A nanobody against a DUF493 protein, change by change

A tyrosine on one of the target's helices lay beneath two neighboring side chains of the starting nanobody's CDR2 loop. It shared that patch with a phenylalanine, a histidine and the end of the target chain, while CDR3 reached across nearby strands. The target was a DUF493 domain-containing protein from Cytophagales, possibly just one domain of it. All structures here were computed, so every effect on binding is a prediction rather than a measurement.

Target sequence: MSDNFEAFKKKLDDQHDWPTDYLFKFIVPKSRETEVCDFLPKQKIKIKESKKGNYVSVSAMIEMNSSEEVMGIYEKAHKIEGLIAL

Starting nanobody: QVQLVESGGGLVQAGGSLRLSCTASGYTGSFARMAWYRQAPGKERELVAAITEIGFTTYADSVKGRFTISRDNTKNTVSLQMDSLKPEDTAVYYCNALTEETILNGDDPFWGQGTQVTVSS

Structure prediction before any mutation:
């Protein structure tokens, strides 16, 4: 797992010209969706709930200045139990 | 009408390599998660490797360092490079895919029909 971040960072740099708008999308358990506000600006968050109500999709389009900044968001996101980064 | 088709299975000697491929048709979006599972005779189907749309990977402990999962999102294709194969890797390998809606709604994932991998000693 540890070496996946370096390969992913390189992929981000290969695919993007920084700064750019970057789409973050996470699926989180319903009880944890507000934890995403700890690292994404709430006013840019869009939420989509399922009919079952167990999960929500949380997305935000945010200007990022570097792949390091993007990776920092993913590091914080992965601390949320049950979160899937899309 | 999503269909997953696996290829690349076969017979190989221990220590050898195989590359499995799976292509999804009937879906124009991107899958949130694609994965390989395997099932050996008399055993439960187990996760081998998974990869998300953005490239995060998960591996079973038994294959770490030997198998590499990758995907091509433009073709909805997932591949599994299997190196240093062992007789214990003998199984039917199944492609698996989930859309965002599949996850959110708790619907069944999409499965391929499987491809046989046999590793001789």
């Amino acid at each position: 797992m540890s070496d996946n971040f370096e390969a992913f960072k390189k992929k981000l740099d290969d695919q993007h010209d920084w700064p750019t708008d970057y789409l973050f999308k996470f699926i989180v358990p319903k009880s944890r969706e507000t934890e995403v506000c700890d690292f994404l600006p709430k006013q840019k968050i869009k939420i989509k709930e399922s009919k079952k109500g167990n999960y929500v999709s949380v997305s935000a389009m945010i200007e990022m200045n570097s792949s390091e900044e993007v990776m920092g968001i993913y590091e914080k996101a992965h601390k949320i139990e049950g979160l899937i980064a899309l | 009408q999503v269909q997953l088709v696996e290829s690349g299975g076969g017979l190989v000697q221990a220590g050898g390599s195989l590359r499995l491929s799976c292509t999804a048709s009937g879906y124009t979006g991107s899958f949130a998660r694609m994965a390989w599972y395997r099932q050996a005779p008399g055993k439960e189907r187990e996760l081998v490797a998974a990869i998300t749309e953005i490239g995060f990977t998960t591996y079973a402990d038994s294959v770490k360092g030997r198998f590499t999962i990758s995907r091509d999102n433009t073709k909805n294709t997932v591949s599994l490079q299997m190196d240093s194969l062992k007789p214990e890797d003998t199984a039917v390998y199944y492609c698996n895919a989930l859309t965002e809606e599949t996850i959110l709604n708790g619907d069944d994932p999409f499965w391929g029909q499987g491809t046989q991998v046999t590793v001789s000693s």

Residues are numbered sequentially along each chain, without an antibody numbering scheme. Each variant was made from the best design up to that point, called the parent sequence.

F56Q, in CDR2, left the binder's predicted hold on the target about as it was. Phe56 had rested against the target's Phe8, Tyr74, His78 and Ala85, whereas glutamine only grazed the last two. The ring therefore seemed to contribute less than its contacts implied. The change was not kept.

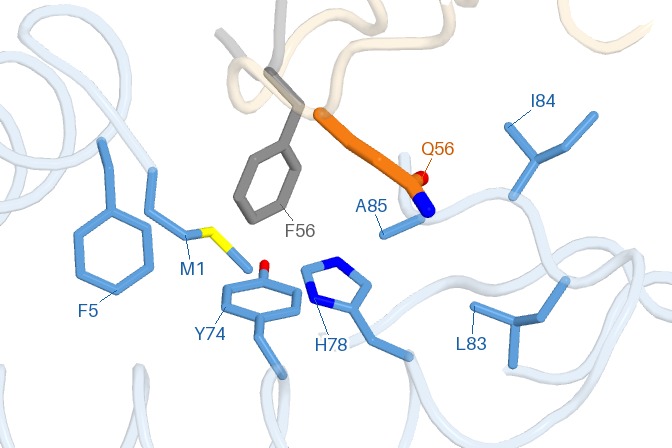
F56Q near target Phe5, Tyr74, His78 and Ala85, with the old side chain in gray, the new one in orange and target residues in blue. Dashes in these pictures mark polar contacts in a single prediction; the text counts only contacts that most of the models share.

For T57L, next door, the computed verdict was essentially unchanged binding. Threonine had brushed the target's Met1 and Asn4, and leucine settled against Asn4. A greasy side chain probably gained little from so polar a partner, and Thr57 stayed.

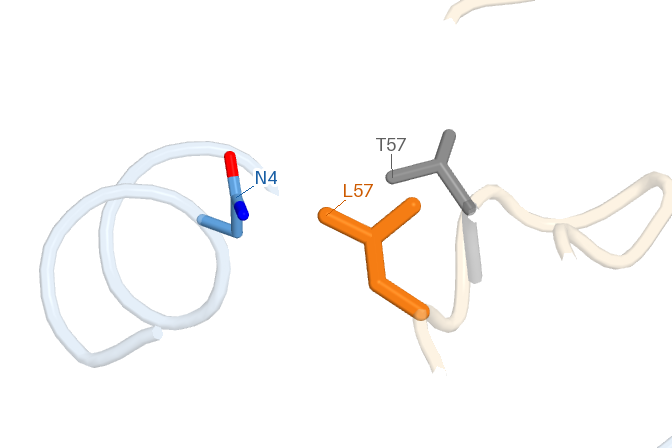
T57L beside target Asn4.

Relative to the parent sequence, G106E in CDR3 made the predicted interaction much stronger. Glycine had hardly reached the target's Lys52. Glutamate hydrogen-bonded to the target's Ser50 and Asn54 and to the backbone of Lys52, Gly53 and Asn54, while also lying against Tyr55. A carboxylate suits a loop that offers several hydrogen-bond donors close together, which likely explains the gain. This variant became the parent sequence.

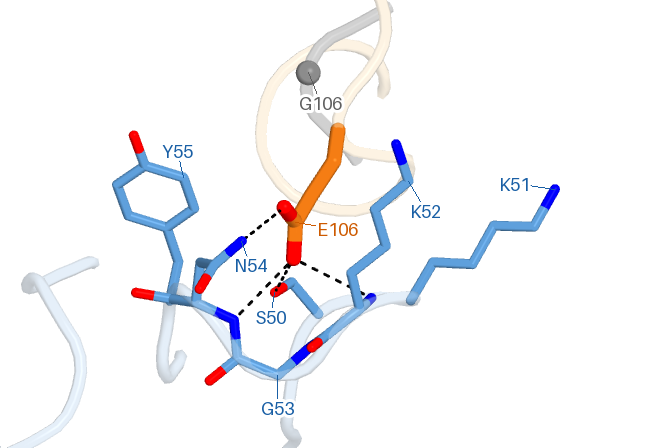
G106E and the target stretch from Ser50 to Tyr55.

With L104W and E106G in place, modeled binding was much weaker than for the parent sequence. Tryptophan gave up leucine's contact with the target's Ile27 and picked up Lys48, Glu49 and Ser57. Glycine retained only a backbone hydrogen bond to the target's Lys52. Losing the glutamate's network was the likely cost, though the tryptophan's share could not be separated. Both changes were dropped.

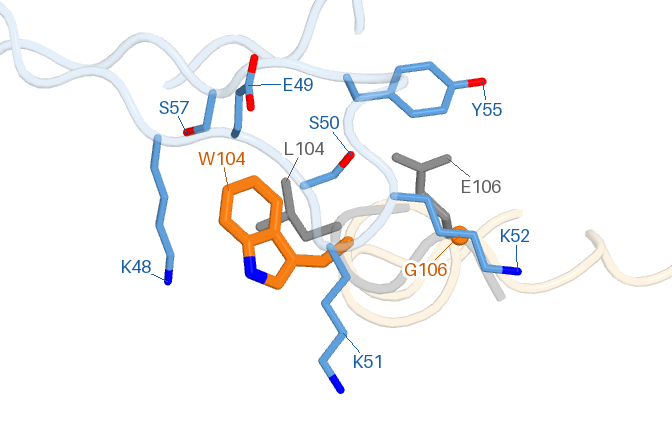
L104W and E106G among target Lys48 to Lys52, Tyr55 and Ser57.

For G55R in CDR2 together with E100A in CDR3, the prediction was unfavorable. Arginine leaned on the target's Asn4, where glycine had made no stable contact. Alanine still touched the target's Leu86 but could not form Glu100's salt bridge to Lys25. Either the added bulk or the trimmed side chain might have been responsible, and neither was kept.

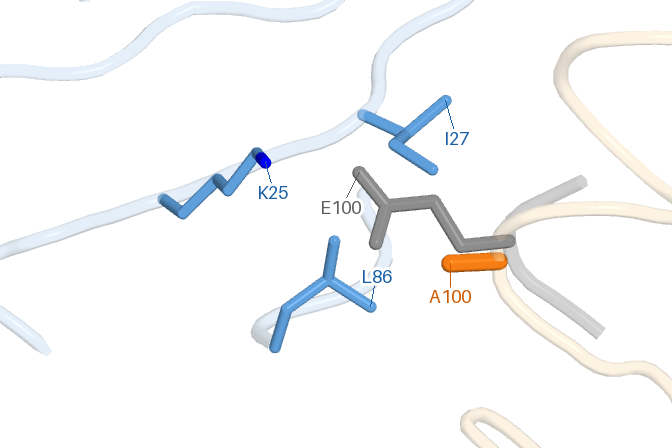
E100A near target Lys25, Ile27 and Leu86.

G55S with L104F left the predicted grip much as it was. Serine added a hydrogen bond to the target's Lys11. Phenylalanine preserved leucine's contacts with the target's Ile27, Ser50 and Lys51 backbone and extended to Lys48 and Ser57. Elsewhere, binder Ile103 came off target Tyr55, so gains and losses may have canceled. The parent sequence stood.

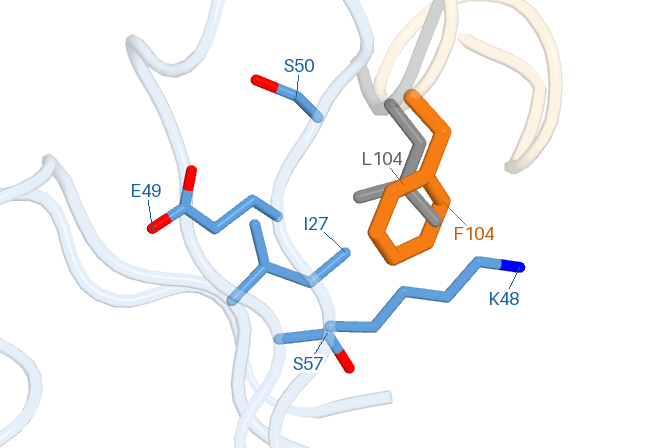
L104F beside target Ile27, Lys48, Glu49, Ser50 and Ser57.

The computed verdict on L104V with E106M was sharply reduced binding. The binder shifted on the target, and valine made no lasting contact, losing even the backbone hydrogen bond to target Lys51. Methionine lay on the target's Ile27, Tyr55 and Ile84 instead of bonding to the loop. Hydrophobic packing apparently could not replace that polar anchor, although the shorter residue at 104 may also have hurt. The pair was discarded.

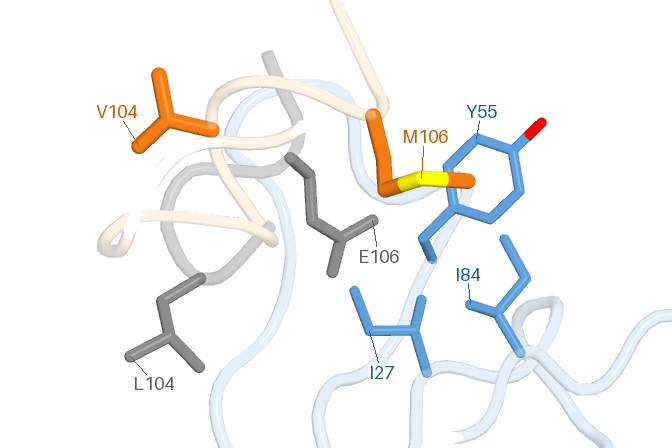
E106M and L104V with target Ile27, Tyr55 and Ile84, the old binder laid onto the new pose.

Compared with the parent sequence, T52D in CDR2 strengthened the predicted interaction. Threonine had sat against the target's Ile84, while aspartate hydrogen-bonded to His78 and the backbone of Ala85. Around it, binder Ile51 gained contact with target Asn4, and binder Ile54 with target Phe5. The short hydrogen-bond acceptor seemed to seat the whole loop better, and it was carried forward.

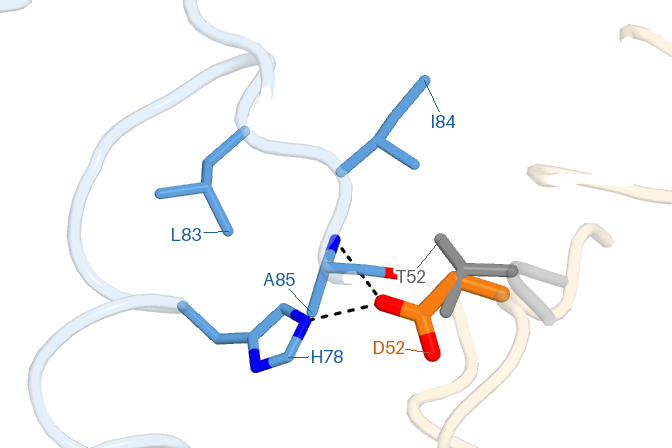
T52D near target His78, Leu83, Ile84 and Ala85.

With F56L and E100I in place, binding was predicted to be stronger than for the parent sequence. Phe56 by now touched only the target's His78, whereas leucine also reached Met1 and Phe5. Isoleucine stayed on the target's Leu86 without the salt bridge to Lys25, so that bridge was evidently dispensable here. Binder Asp52 lost its bond to His78, but binder Thr57 gained a backbone bond to it. A better hydrophobic fit at either position could explain the result, and both changes were kept.

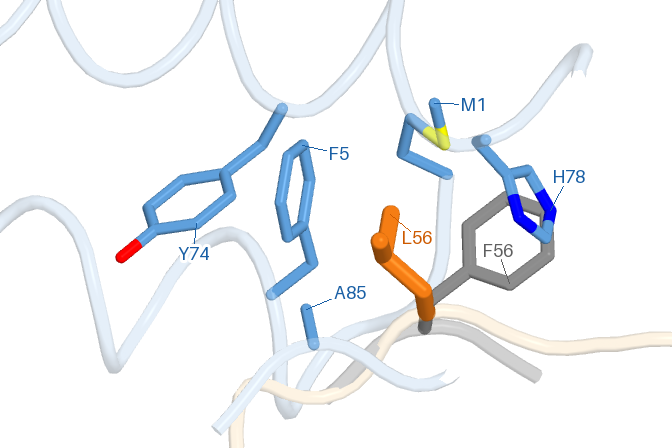
F56L among target Met1, Phe5, Tyr74, His78 and Ala85.

Turning to D52N with E53T, the prediction was strongly unfavorable. Asparagine reproduced aspartate's contacts with the target's Ala85, and threonine skimmed Ala85 and Leu86 just as glutamate had. Nearby, however, CDR2 lost contacts with the target's Ser2, Asn4 and Phe5. Removing two negative charges may have altered how the loop sat, but the local contacts did not explain the drop. Neither change was adopted.

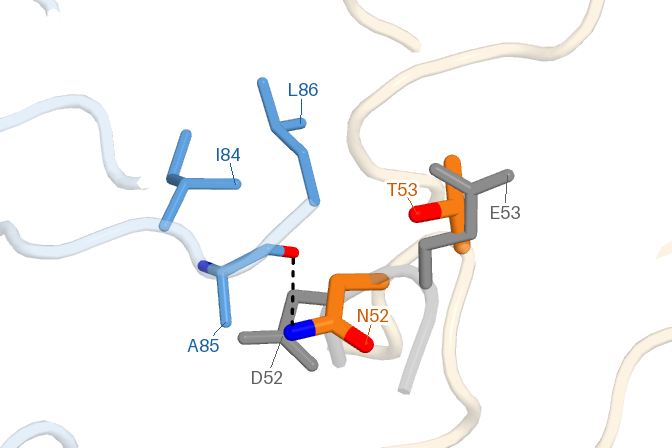
D52N and E53T beside target Ile84, Ala85 and Leu86.

I54W left the modeled hold on the target far looser. Isoleucine had fitted among the target's Phe5, Phe8, Tyr74 and Ala85. Tryptophan lost Phe5, and neighboring binder residues let go of the target's Ser2, Asn4 and Phe5. The large ring probably pried CDR2 away from a pocket too small for it, and Ile54 was retained.

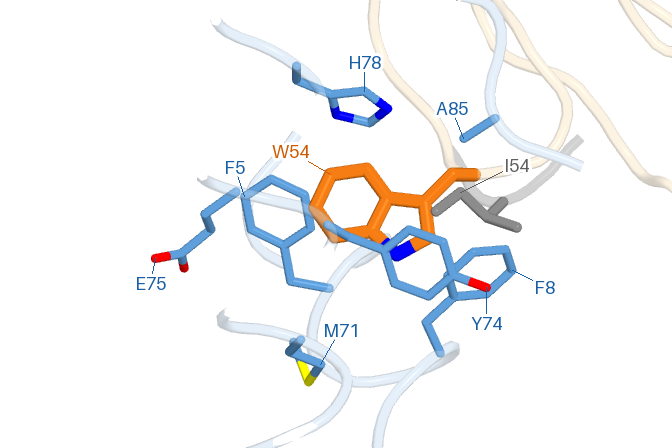
I54W among target Phe5, Phe8, Met71, Tyr74, His78 and Ala85.

The verdict on E53Y with I54Y was greatly reduced predicted binding. Glu53 had been at the fringe of the interface and Ile54 in the hydrophobic pocket, but the variant could not be placed reliably, so its contacts were unknown. Crowding at 54 would agree with the tryptophan result, though the change at 53 could also have mattered. The variant was set aside.

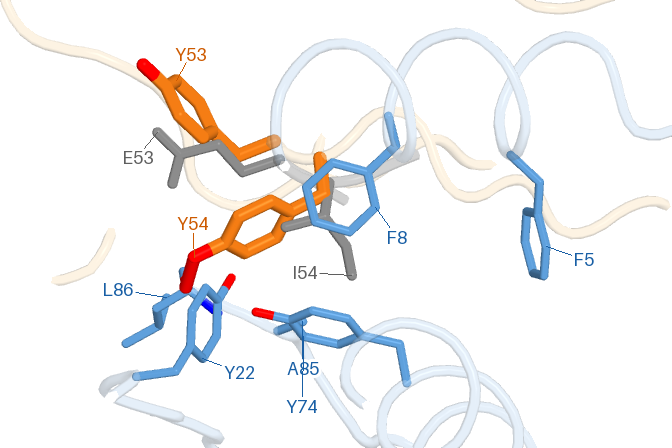
E53Y and I54Y with target Phe5, Phe8, Tyr22, Tyr74, Ala85 and Leu86.

Relative to the parent sequence, T58S with I103D made the computed interaction much weaker. Again no trustworthy binding arrangement emerged. In CDR2, Thr58 had only brushed the target's His78, while Ile103 in CDR3 had covered Ile27 and Tyr55. Putting a charge on that nonpolar surface was the more plausible culprit, though it was not tested alone. Both changes were rejected.

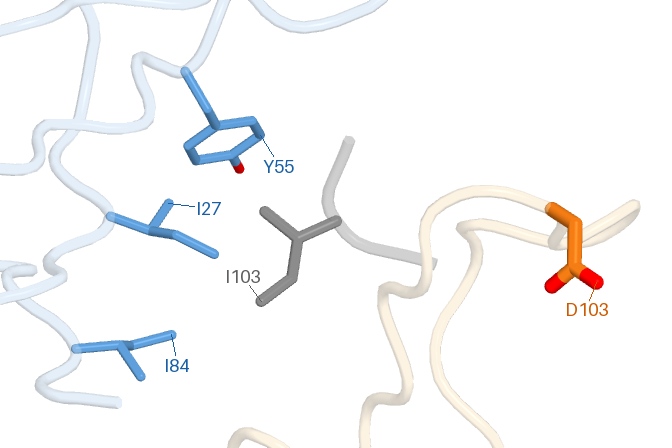
I103D near target Ile27, Tyr55 and Ile84, with the variant laid onto the earlier design's pose.

With L56F and E106G, both returns to starting residues, predicted binding was far below that of the parent sequence. Phenylalanine kept the target's Phe5 and His78 but lost Met1. Glycine scarcely reached target Gly53, and binder Leu104 lost its backbone bond to target Lys51. As with the earlier replacements of Glu106, the missing hydrogen bonds were the likeliest cause. The parent sequence stayed.

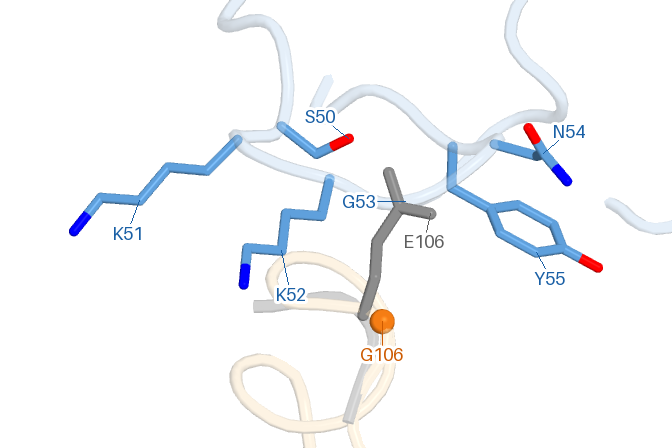
E106G and target residues Ser50 to Tyr55.

For G55M, the computed outcome was very unfavorable. Glycine's backbone had hydrogen-bonded to the target's Ser2. Methionine pressed on Asn4 instead, and the binder lost Ile51's contact and framework Arg71's backbone bond with that asparagine, along with Ile54's contact with target Phe5. A long side chain seemed to be in the way here, consistent with the earlier arginine and serine variants. Gly55 remained.

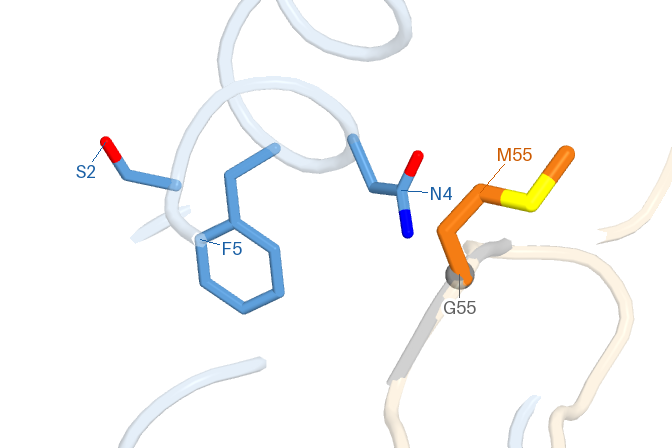
G55M beside target Ser2, Asn4 and Phe5.

I54V with T102L tightened the predicted hold relative to the parent sequence. Valine touched the same target residues as isoleucine, namely Phe5, Phe8, Tyr74 and Ala85, while neither threonine nor leucine at CDR3 position 102 made a steady contact. The contacts did not account for the gain, and neither change could be credited alone. Both were kept.

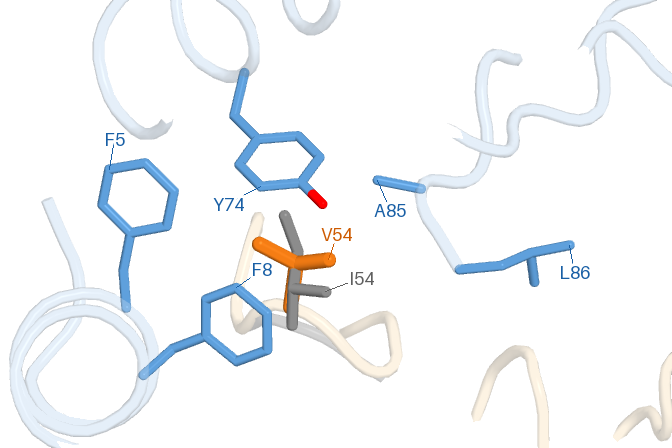
I54V among target Phe5, Phe8, Tyr74, Ala85 and Leu86.

That variant was the best overall. It carried T52D, I54V, F56L, E100I, T102L and G106E, had a confidently modeled interface, and was predicted to bind far better than the starting nanobody.

Final nanobody: QVQLVESGGGLVQAGGSLRLSCTASGYTGSFARMAWYRQAPGKERELVAAIDEVGLTTYADSVKGRFTISRDNTKNTVSLQMDSLKPEDTAVYYCNALTIELILNEDDPFWGQGTQVTVSS

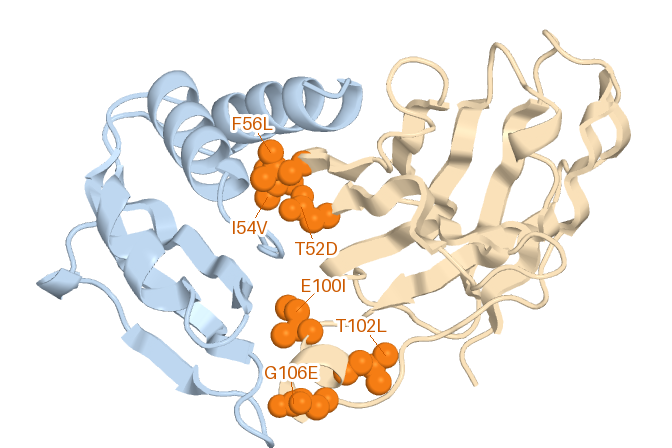
The final complex, with the target in pale blue, the binder in pale orange and side chains that differ from the start as orange spheres.

On this target, the predictions favored two well-seated loops. In CDR3, the clearest preference was for glutamate at 106, bonded into the target's loop from Ser50 to Asn54. It was accompanied by a hydrophobic residue at 103 on target Ile27 and Tyr55, a backbone bond from 104 to target Lys51, and isoleucine at 100 on target Leu86. In CDR2, they favored aspartate at 52 against the target's Ala85 backbone, valine or isoleucine at 54 among target Phe5, Phe8 and Tyr74, and glycine at 55. Leucine at 56 suited target Phe5 and His78, although it was only introduced alongside Ile100.

The predictions argued against large rings at 54, long side chains at 55 and giving up Glu106. Less certainly, because the evidence came from paired changes, they also disfavored a charge at 103 and removing the acidic residues at 52 and 53 together.